# Mutating an antibody against a Solirubrobacter KTSC domain

The surface this antibody Fv covers on the KTSC domain-containing protein from Solirubrobacter spans several strands, nearby loops and the edge of a helix. All structures and binding effects here are computed, and only experiments could confirm them.

Target: MTTSTTSTRELAHRRNDGLDIRLLWDAETDRVRVALHDAKTGEGFEVEVGPGERALDVFHHPFAYAAFRDAARKRSREYAGAA

Starting antibody: VH: QVQLVESGPGRVKPSQTLSLTCTVSGDSIEENLHQWNWIRQPAGKELEWIGRILYGGGTKYNPSLKSRVTISVDRSKNEFSLTLNSVTAADTAVYFCGRGELGRSIVYWGQGTLVTVSS VL: AIQMTQSPSTLSASVGDRVTITCRASQDIDDRLAWYQQKPGKAPKLLIYDASFLQSGVPTRFSGSGSGTEFTLTISSLQPDDFASYYCQQRYGYRTFGRGTKVEIK

Modelled complex:
């Protein structure tokens, strides 16, 4: 039986130009997310793989999916404020 | 197109070991993002999840069956297998194999194979 | 272990009826719940995933709702093809099916 103390497993990992990008699966909640850490700035973010999204697409395009989330959030606030 | 087919003996004697194989076509078990499941259903009764195996061999089993169950994978044949020890009549059921991605529900199912436990 | 309480166990209905089936989880499972349809002698077919998302190819008369511990499958206008058994399944930790609901012709 394979388990982790935190129930999180790393499914894939890549490094590029100081970015450390991991595809993570929480076996308890059955949720998949991508964690990015920028070693140059010390900053990072996480993006959950949502319904209908492909895990490898998010893993290979974490900035695009993060930007998509931000743009969708901004449009929702603007629409609600205009009402 | 992904296809899963269960195979194995249709009858097993009490106290013996039930062994089934799921043959996978149209996709490779080598995919790191898939869970390979066994599920069973006694006649006229509810579905029971038995367990699953990951590409790397990591398993998780239904606690009620854990002491008797082993699931394994044979990558060279693109198959995964179920072994259930010390069977009784209560283990008579249709056995299904199934595939789901990690973070997703099972979408692909085999057609099922009936296993009868009888003397 | 998470228990799933599905109700009713059997439901008699006519074509055109609105059908509601419920599942209650023994603990918070967020949205980690699926609904399956099964006809005699066949493998289950996924209808709803993540509590409320319709699987590709499933008619829009099927819908799911709920989160946490209470979940509902609704068939807005029952069709002849919908007489079948329905199962919820949670996937928080292990995988547990509800005991099923058989939808029969009245």
């Amino acid at each position: 039986m394979t388990t982790s103390t935190t129930s999180t497993r790393e499914l894939a990992h890549r490094r590029n130009d100081g970015l450390d990008i991991r595809l993570l699966w929480d076996a308890e909640t059955d949720r998949v997310r991508v964690a990015l850490h920028d070693a140059k700035t010390g900053e990072g973010f996480e993006v959950e793989v949502g319904p209908g999204e492909r895990a490898l697409d998010v893993f290979h395009h974490p900035f695009a999916y993060a930007a998509f989330r931000d743009a969708a959030r901004k449009r929702s606030r603007e629409y609600a404020g205009a009402a | 197109q992904v296809q899963l087919v269960e195979s194995g003996p249709g009858r097993v004697k009490p106290s013996q070991t039930l062994s089934l194989t799921c043959t996978v076509s149209g996709d490779s078990i080598e995919e790191n993002l898939h869970q390979w499941n066994w599920i069973r259903q006694p006649a006229g009764k509810e579905l029971e999840w038995i367990g699953r195996i990951l590409y790397g061999g990591g398993t998780k089993y239904n606690p009620s069956l854990k002491s008797r169950v082993t699931i394994s994978v044979d990558r060279s044949k693109n198959e995964f297998s179920l072994t259930l020890n010390s069977v009784t009549a209560a283990d008579t059921a249709v056995y299904f194999c199934g595939r789901g991605e990690l973070g997703r529900s099972i979408v692909y199912w085999g057609q099922g194979t009936l296993v009868t436990v009888s003397s | 272990a998470i228990q799933m309480t599905q109700s009713p166990s059997t439901l008699s209905a006519s074509v055109g009826d609105r059908v509601t089936i419920t599942c209650r989880a023994s603990q918070d499972i967020d949205d980690r719940l699926a609904w399956y349809q099964q006809k005699p002698g066949k493998a289950p077919k996924l209808l709803i995933y993540d509590a409320s998302f319709l699987q590709s190819g499933v008619p829009t008369r099927f819908s799911g709702s709920g989160s946490g511990t209470e979940f509902t499958l609704t068939i807005s206008s029952l069709q002849p093809d919908d007489f079948a058994s329905y199962y919820c399944q949670q996937r928080y930790g292990y995988r547990t099916f509800g005991r099923g609901t058989k939808v029969e012709i009245k």

HC and LC mark the antibody's heavy and light chains, each numbered sequentially. Each design is built from and compared with the current lead, initially the starting antibody.

## HC L54I+T59D+R104E

What does adding negative charge while reshaping a CDR-H2 leucine do? Predicted binding is far weaker, with no reliable pose. In the lead, HC L54 rests on target R9 and W25, HC T59 has no steady contact, and HC R104 hydrogen-bonds to the target backbone at G50 and E53. Glutamate cannot donate such bonds, which may contribute.

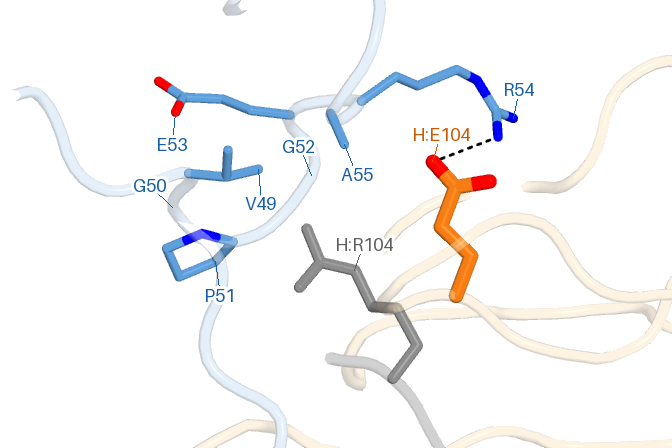
HC R104E beside target G50 and E53, with the old side chain gray, the new one orange and target residues blue. In every panel, a dashed line is a polar contact in that particular model; only those that persist from model to model count as bonds in the text.

## HC Q35L + LC F53Y

How does a CDR-H1 leucine fare with a CDR-L2 tyrosine? The design scores below the lead. HC Q35 only grazes target W25 and D30, whereas leucine packs against W25. Either LC ring lies on target P51. These contacts do not explain the decline.

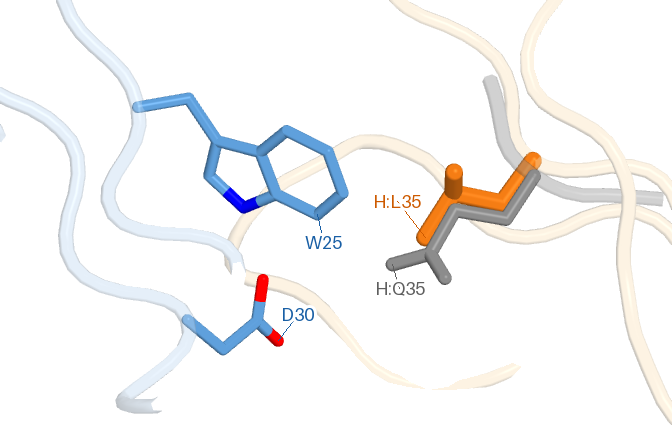
HC Q35L near target W25 and D30.

## HC Q35L+L102V + LC F53Y

What if a smaller CDR-H3 residue joins that pair? This design is predicted to bind more tightly and becomes the current lead, with all three mutations carried forward. HC V102 keeps leucine's contacts with target L11 and W25 and adds V32. HC L35 now just brushes W25, while LC Y53 stays on target P51.

Only HC L102V separates this design from the previous one, so it makes the difference in this background. The compact, branched valine probably fits the hydrophobic patch better.

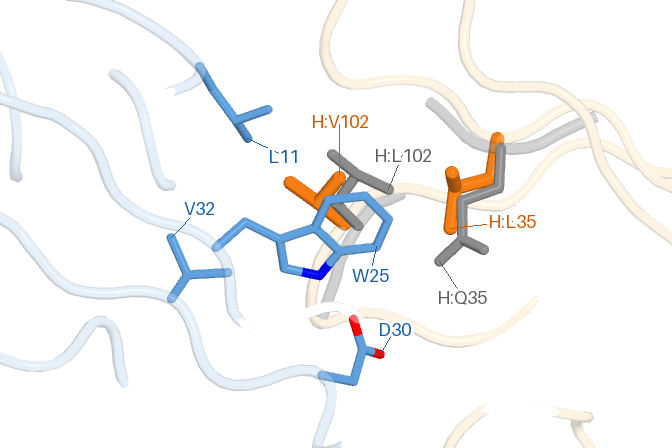
HC L102V and Q35L with target L11, W25, D30 and V32.

## HC L35A + LC D50M+Y92L

Can three aliphatic replacements serve here? They are predicted to destabilize the complex greatly, leaving its pose uncertain. In the lead, LC D50 lies against target P51 and LC Y92 against target T29, while HC L35 skims target W25. No single mutation can be blamed.

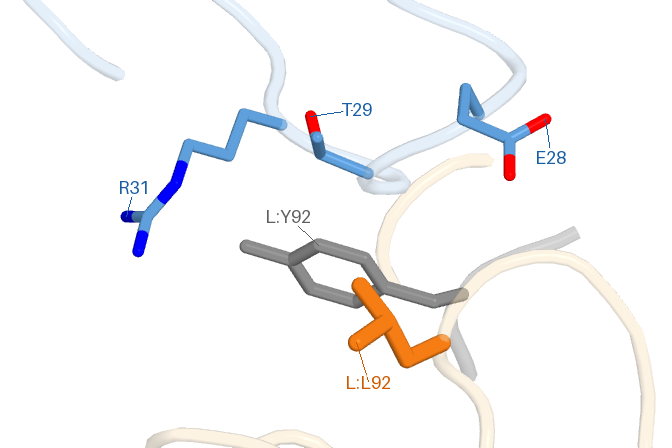
LC Y92L near target E28, T29 and R31.

## HC R52T + LC Y53A

What follows from shortening a residue in each CDR2? Predicted binding is weaker. Threonine removes a like-charge approach between HC R52 and target R9 but makes no steady contact. Alanine gives up the LC Y53 packing on target P51, and HC K60 loses its salt bridge to target E28. Those losses may outweigh any relief from repulsion.

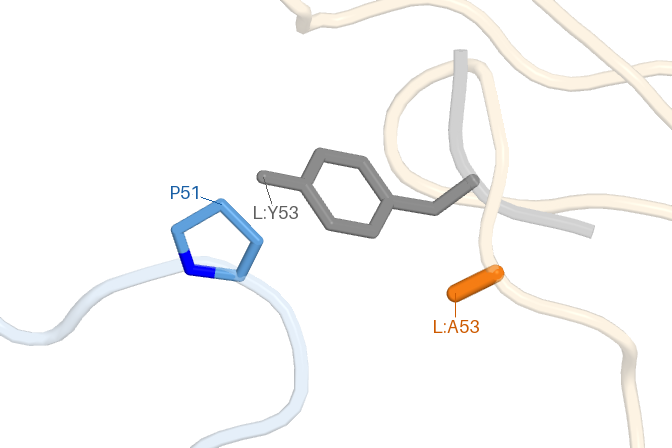
LC Y53A beside target P51.

## HC L35E+R104Q + LC Y53V

How do two polar HC substitutions combine with an LC valine? The design scores far below the lead and cannot be placed reliably. The mutations replace the arginine bonded to the target E53 backbone and the ring on target P51. HC E35 could also bring negative charge near target D30.

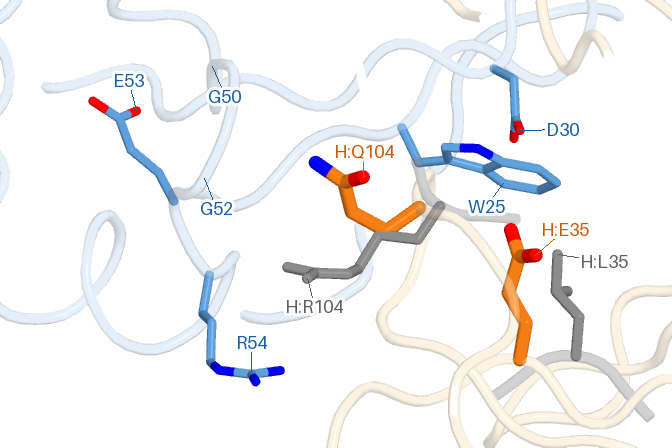
HC R104Q and L35E with target W25, D30 and E53.

## HC G103K+R104K + LC R91I

Can CDR-H3 take two lysines while CDR-L3 gives up an arginine? The antibody is predicted to bind much more weakly, without a dependable pose. In the lead, target D30 receives a backbone hydrogen bond from HC G103 and a salt bridge from LC R91. Isoleucine cannot supply that charge, and lysines may crowd the site or miss HC R104's bond to target E53.

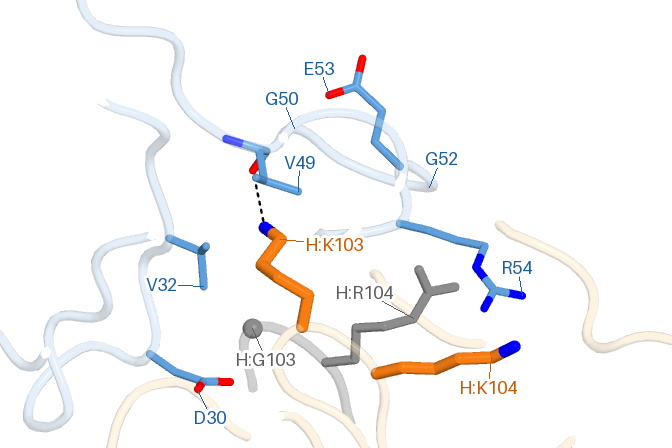
HC G103K and R104K with target D30, V32 and E53.

## HC L33G+L35H+V102I

What happens when three hydrophobic positions change together? Predicted binding is much weaker. Glycine abandons the HC L33 contacts with target L11 and L56, and HC H35 finds no steady partner. HC I102 keeps target L11 and W25 but loses V32. Reduced hydrophobic packing is a likely cause.

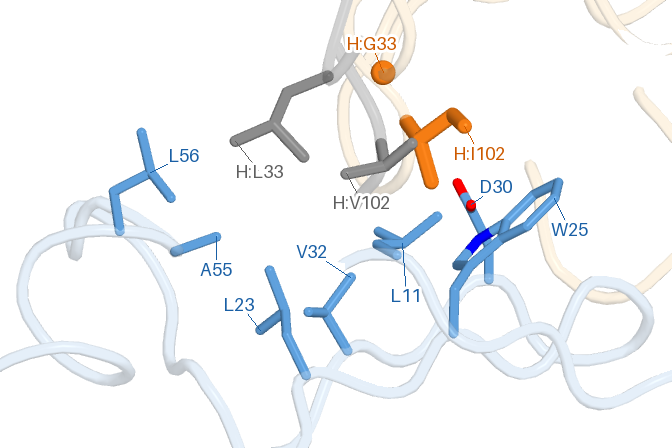
HC V102I and L33G with target L11, W25, V32 and L56.

## LC R32Q+D50I+G93K

How does changing all three LC loops play out? The design scores well below the lead. LC I50 still meets target P51, but LC Q32 loses arginine's hydrogen bonds to the target backbone at T29 and D30. LC K93 loses glycine's backbone bond to target E28, and LC Y92 leaves target T29. The hold on this target loop appears to loosen.

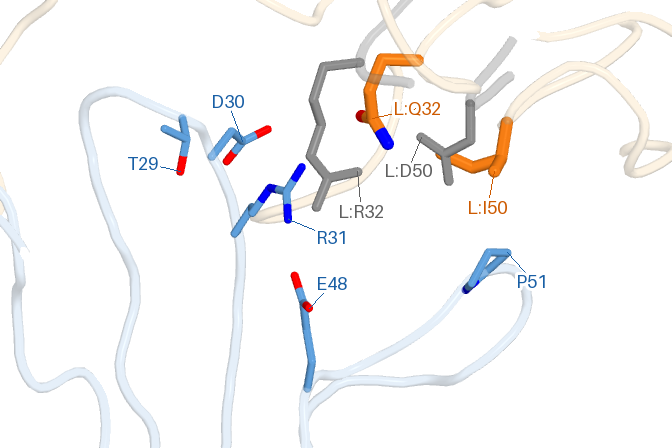
LC R32Q and D50I with target T29, D30 and P51.

## HC G58K + LC R32N+Y92I

What does a CDR-H2 lysine do alongside two smaller LC residues? The set is predicted to destabilize the complex. Like the glycine before it, HC K58 barely reaches target R9, and their charges may repel. LC N32 lacks arginine's backbone bonds, while LC I92 preserves packing on target T29.

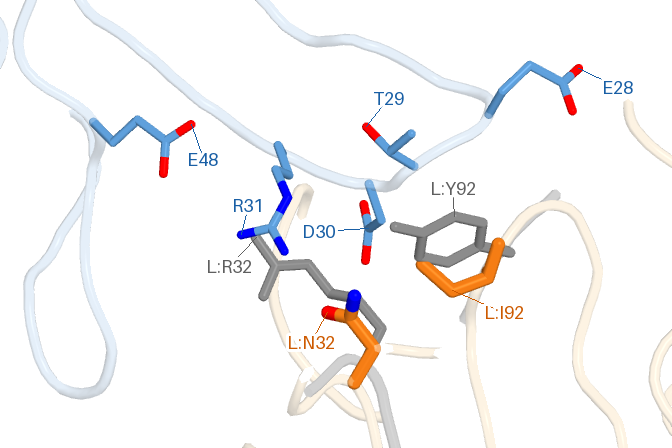
LC R32N and Y92I with target T29, D30 and R31.

## HC L33R+L35F+R104Q

How do bulkier CDR-H1 residues pair with a CDR-H3 glutamine? Predicted binding is far weaker. HC R33 keeps target L56 but loses L11, placing a charge on a hydrophobic surface. HC F35 makes no steady contact, and HC Q104 lacks the bond to the target E53 backbone. Any of these could contribute.

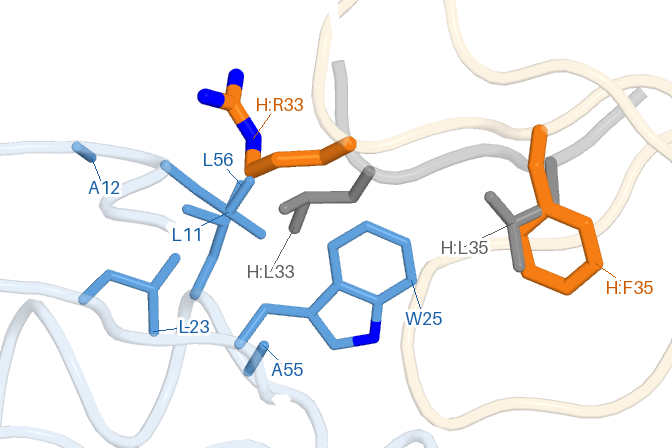
HC L33R and L35F with target L11, W25 and L56.

## HC L35Q + LC Y49W

What comes of restoring the glutamine and enlarging a framework ring? This design is predicted to bind more weakly. HC Q35 packs on target W25 and hydrogen-bonds to D30, but LC W49 loses tyrosine's packing on target G52 and only grazes P51. Tryptophan may fit this loop poorly, though its effect is not isolated.

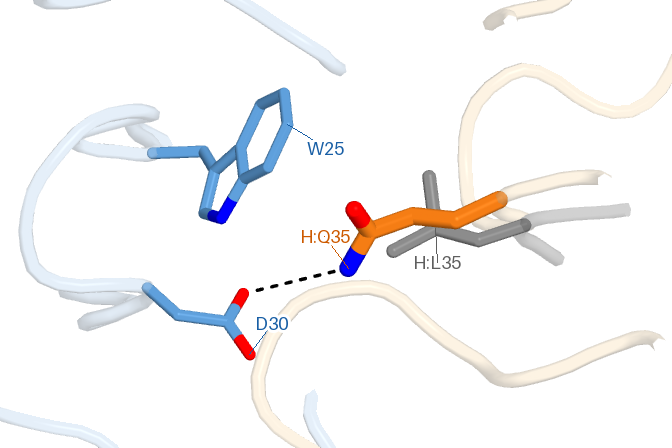
HC L35Q near target W25 and D30.

## HC L33I+G58D

How does a CDR-H1 isoleucine fare with a CDR-H2 aspartate? The design scores above the current lead and replaces it, so both mutations carry forward. HC D58 forms a salt bridge with target R9, which glycine hardly reached. HC I33 keeps target L56 but releases L11, and HC E101 gains a hydrogen bond to the target A55 backbone. Charge pairing is a plausible explanation, but neither mutation is tested alone.

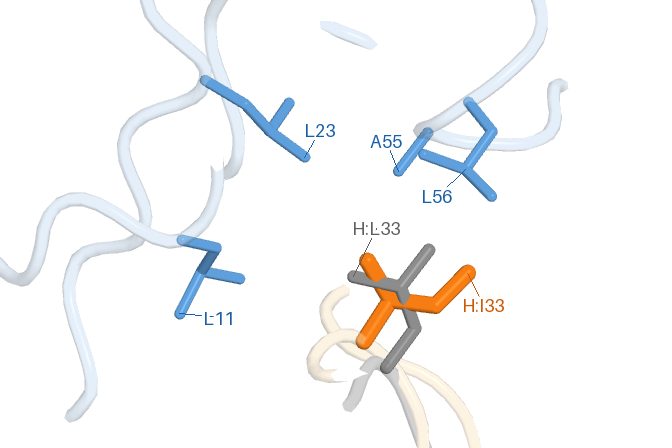
HC L33I with target L11, A55 and L56.

## HC G103L + LC R91S

Can added bulk stand in for polar contacts at target D30? The pair is predicted to destabilize the complex substantially. HC L103 packs on target D30, V32 and V49 but loses glycine's backbone bond, and LC S91 cannot maintain the salt bridge. The new packing seems a poor substitute for an aspartate's polar partners.

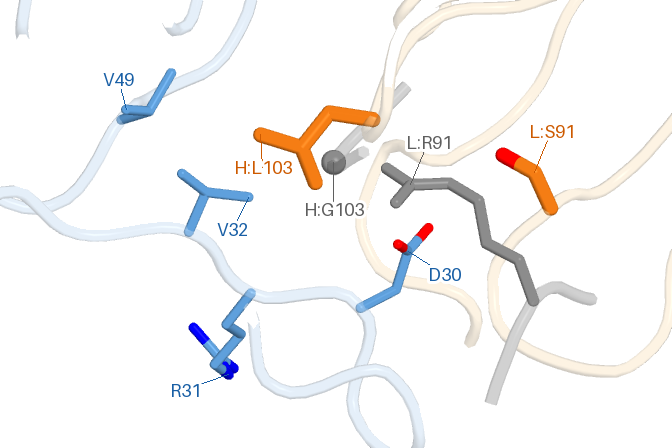
HC G103L and LC R91S with target D30, V32 and V49.

## HC S105A+V107S

What do two mutations late in CDR-H3 change? Predicted binding is about the same, and the lead stays. Neither position contacts the target steadily before or after, which probably explains the tolerance.

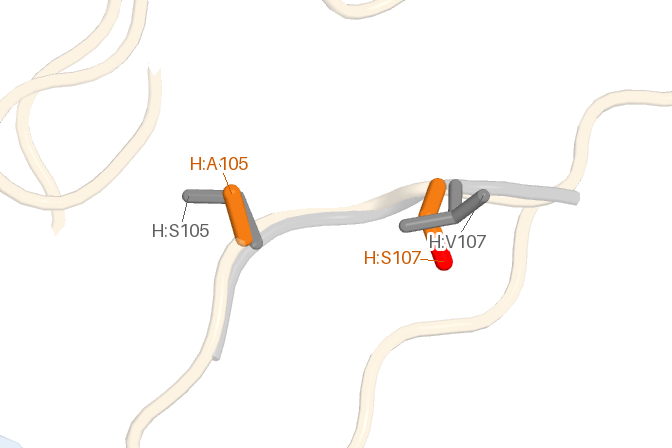
HC S105A and V107S, with no target residue close enough to draw.

## HC V102Y + LC R91S

How does a CDR-H3 ring combine with a CDR-L3 serine? The design scores far below the lead, with no trustworthy pose. Tyrosine may overfill valine's place against target L11, W25 and V32, while serine removes a charged partner of target D30.

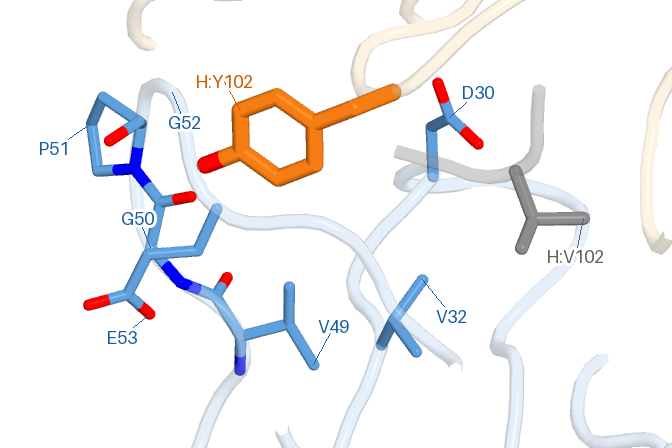
HC V102Y laid onto the earlier design's pose, near target D30, V32 and V49.

## HC R52W+G56P + LC R32N

What do a tryptophan and a proline in CDR-H2 do with a CDR-L1 asparagine? Predicted binding is essentially unchanged, so the lead remains. HC W52 packs on target W25, which arginine only brushed, and HC position 56 still has no steady contact. LC N32 keeps the bond to the target T29 backbone but loses the one to D30, and avoids the like charge of target R31. Gains and losses may cancel.

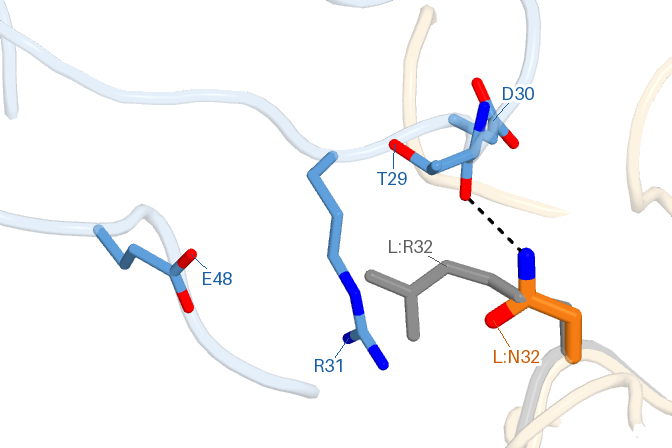
LC R32N with target T29, D30 and R31.

## The resulting antibody

The best design carries HC L33I+Q35L+G58D+L102V + LC F53Y. It scores far above the starting antibody, and its modelled interface is moderately confident.

Final antibody: VH: QVQLVESGPGRVKPSQTLSLTCTVSGDSIEENIHLWNWIRQPAGKELEWIGRILYGGDTKYNPSLKSRVTISVDRSKNEFSLTLNSVTAADTAVYFCGRGEVGRSIVYWGQGTLVTVSS VL: AIQMTQSPSTLSASVGDRVTITCRASQDIDDRLAWYQQKPGKAPKLLIYDASYLQSGVPTRFSGSGSGTEFTLTISSLQPDDFASYYCQQRYGYRTFGRGTKVEIK

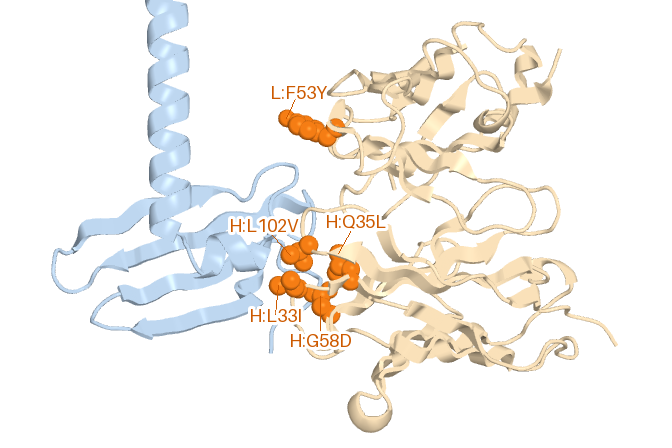
The final complex, with the target pale blue, the antibody pale orange and side chains that differ from the start as orange spheres.

## What this target wants from a binder

The predictions favor modest hydrophobic side chains on the target's nonpolar surface: HC V102 against L11, W25 and V32, HC L35 and L54 against W25, and HC I33 against L56. LC Y49 and Y53 provide rings over target P51, and LC Y92 covers target T29.

They also favor complementary charges: LC R91 and R95 at target D30, HC D58 at target R9, HC K60 at target E28, HC E101 at target R54 and LC D30 at target R31. Glycines at HC 103 and LC 93 supply backbone bonds to target D30 and E28, respectively.

The predictions argue against bulk at HC 102 or 103, removing the hydrophobic side chain at HC 33, and replacing LC R91 or HC R104, although that last arginine ends up near the like charge of target R54. These warnings come from combined mutations, so each position's share remains uncertain.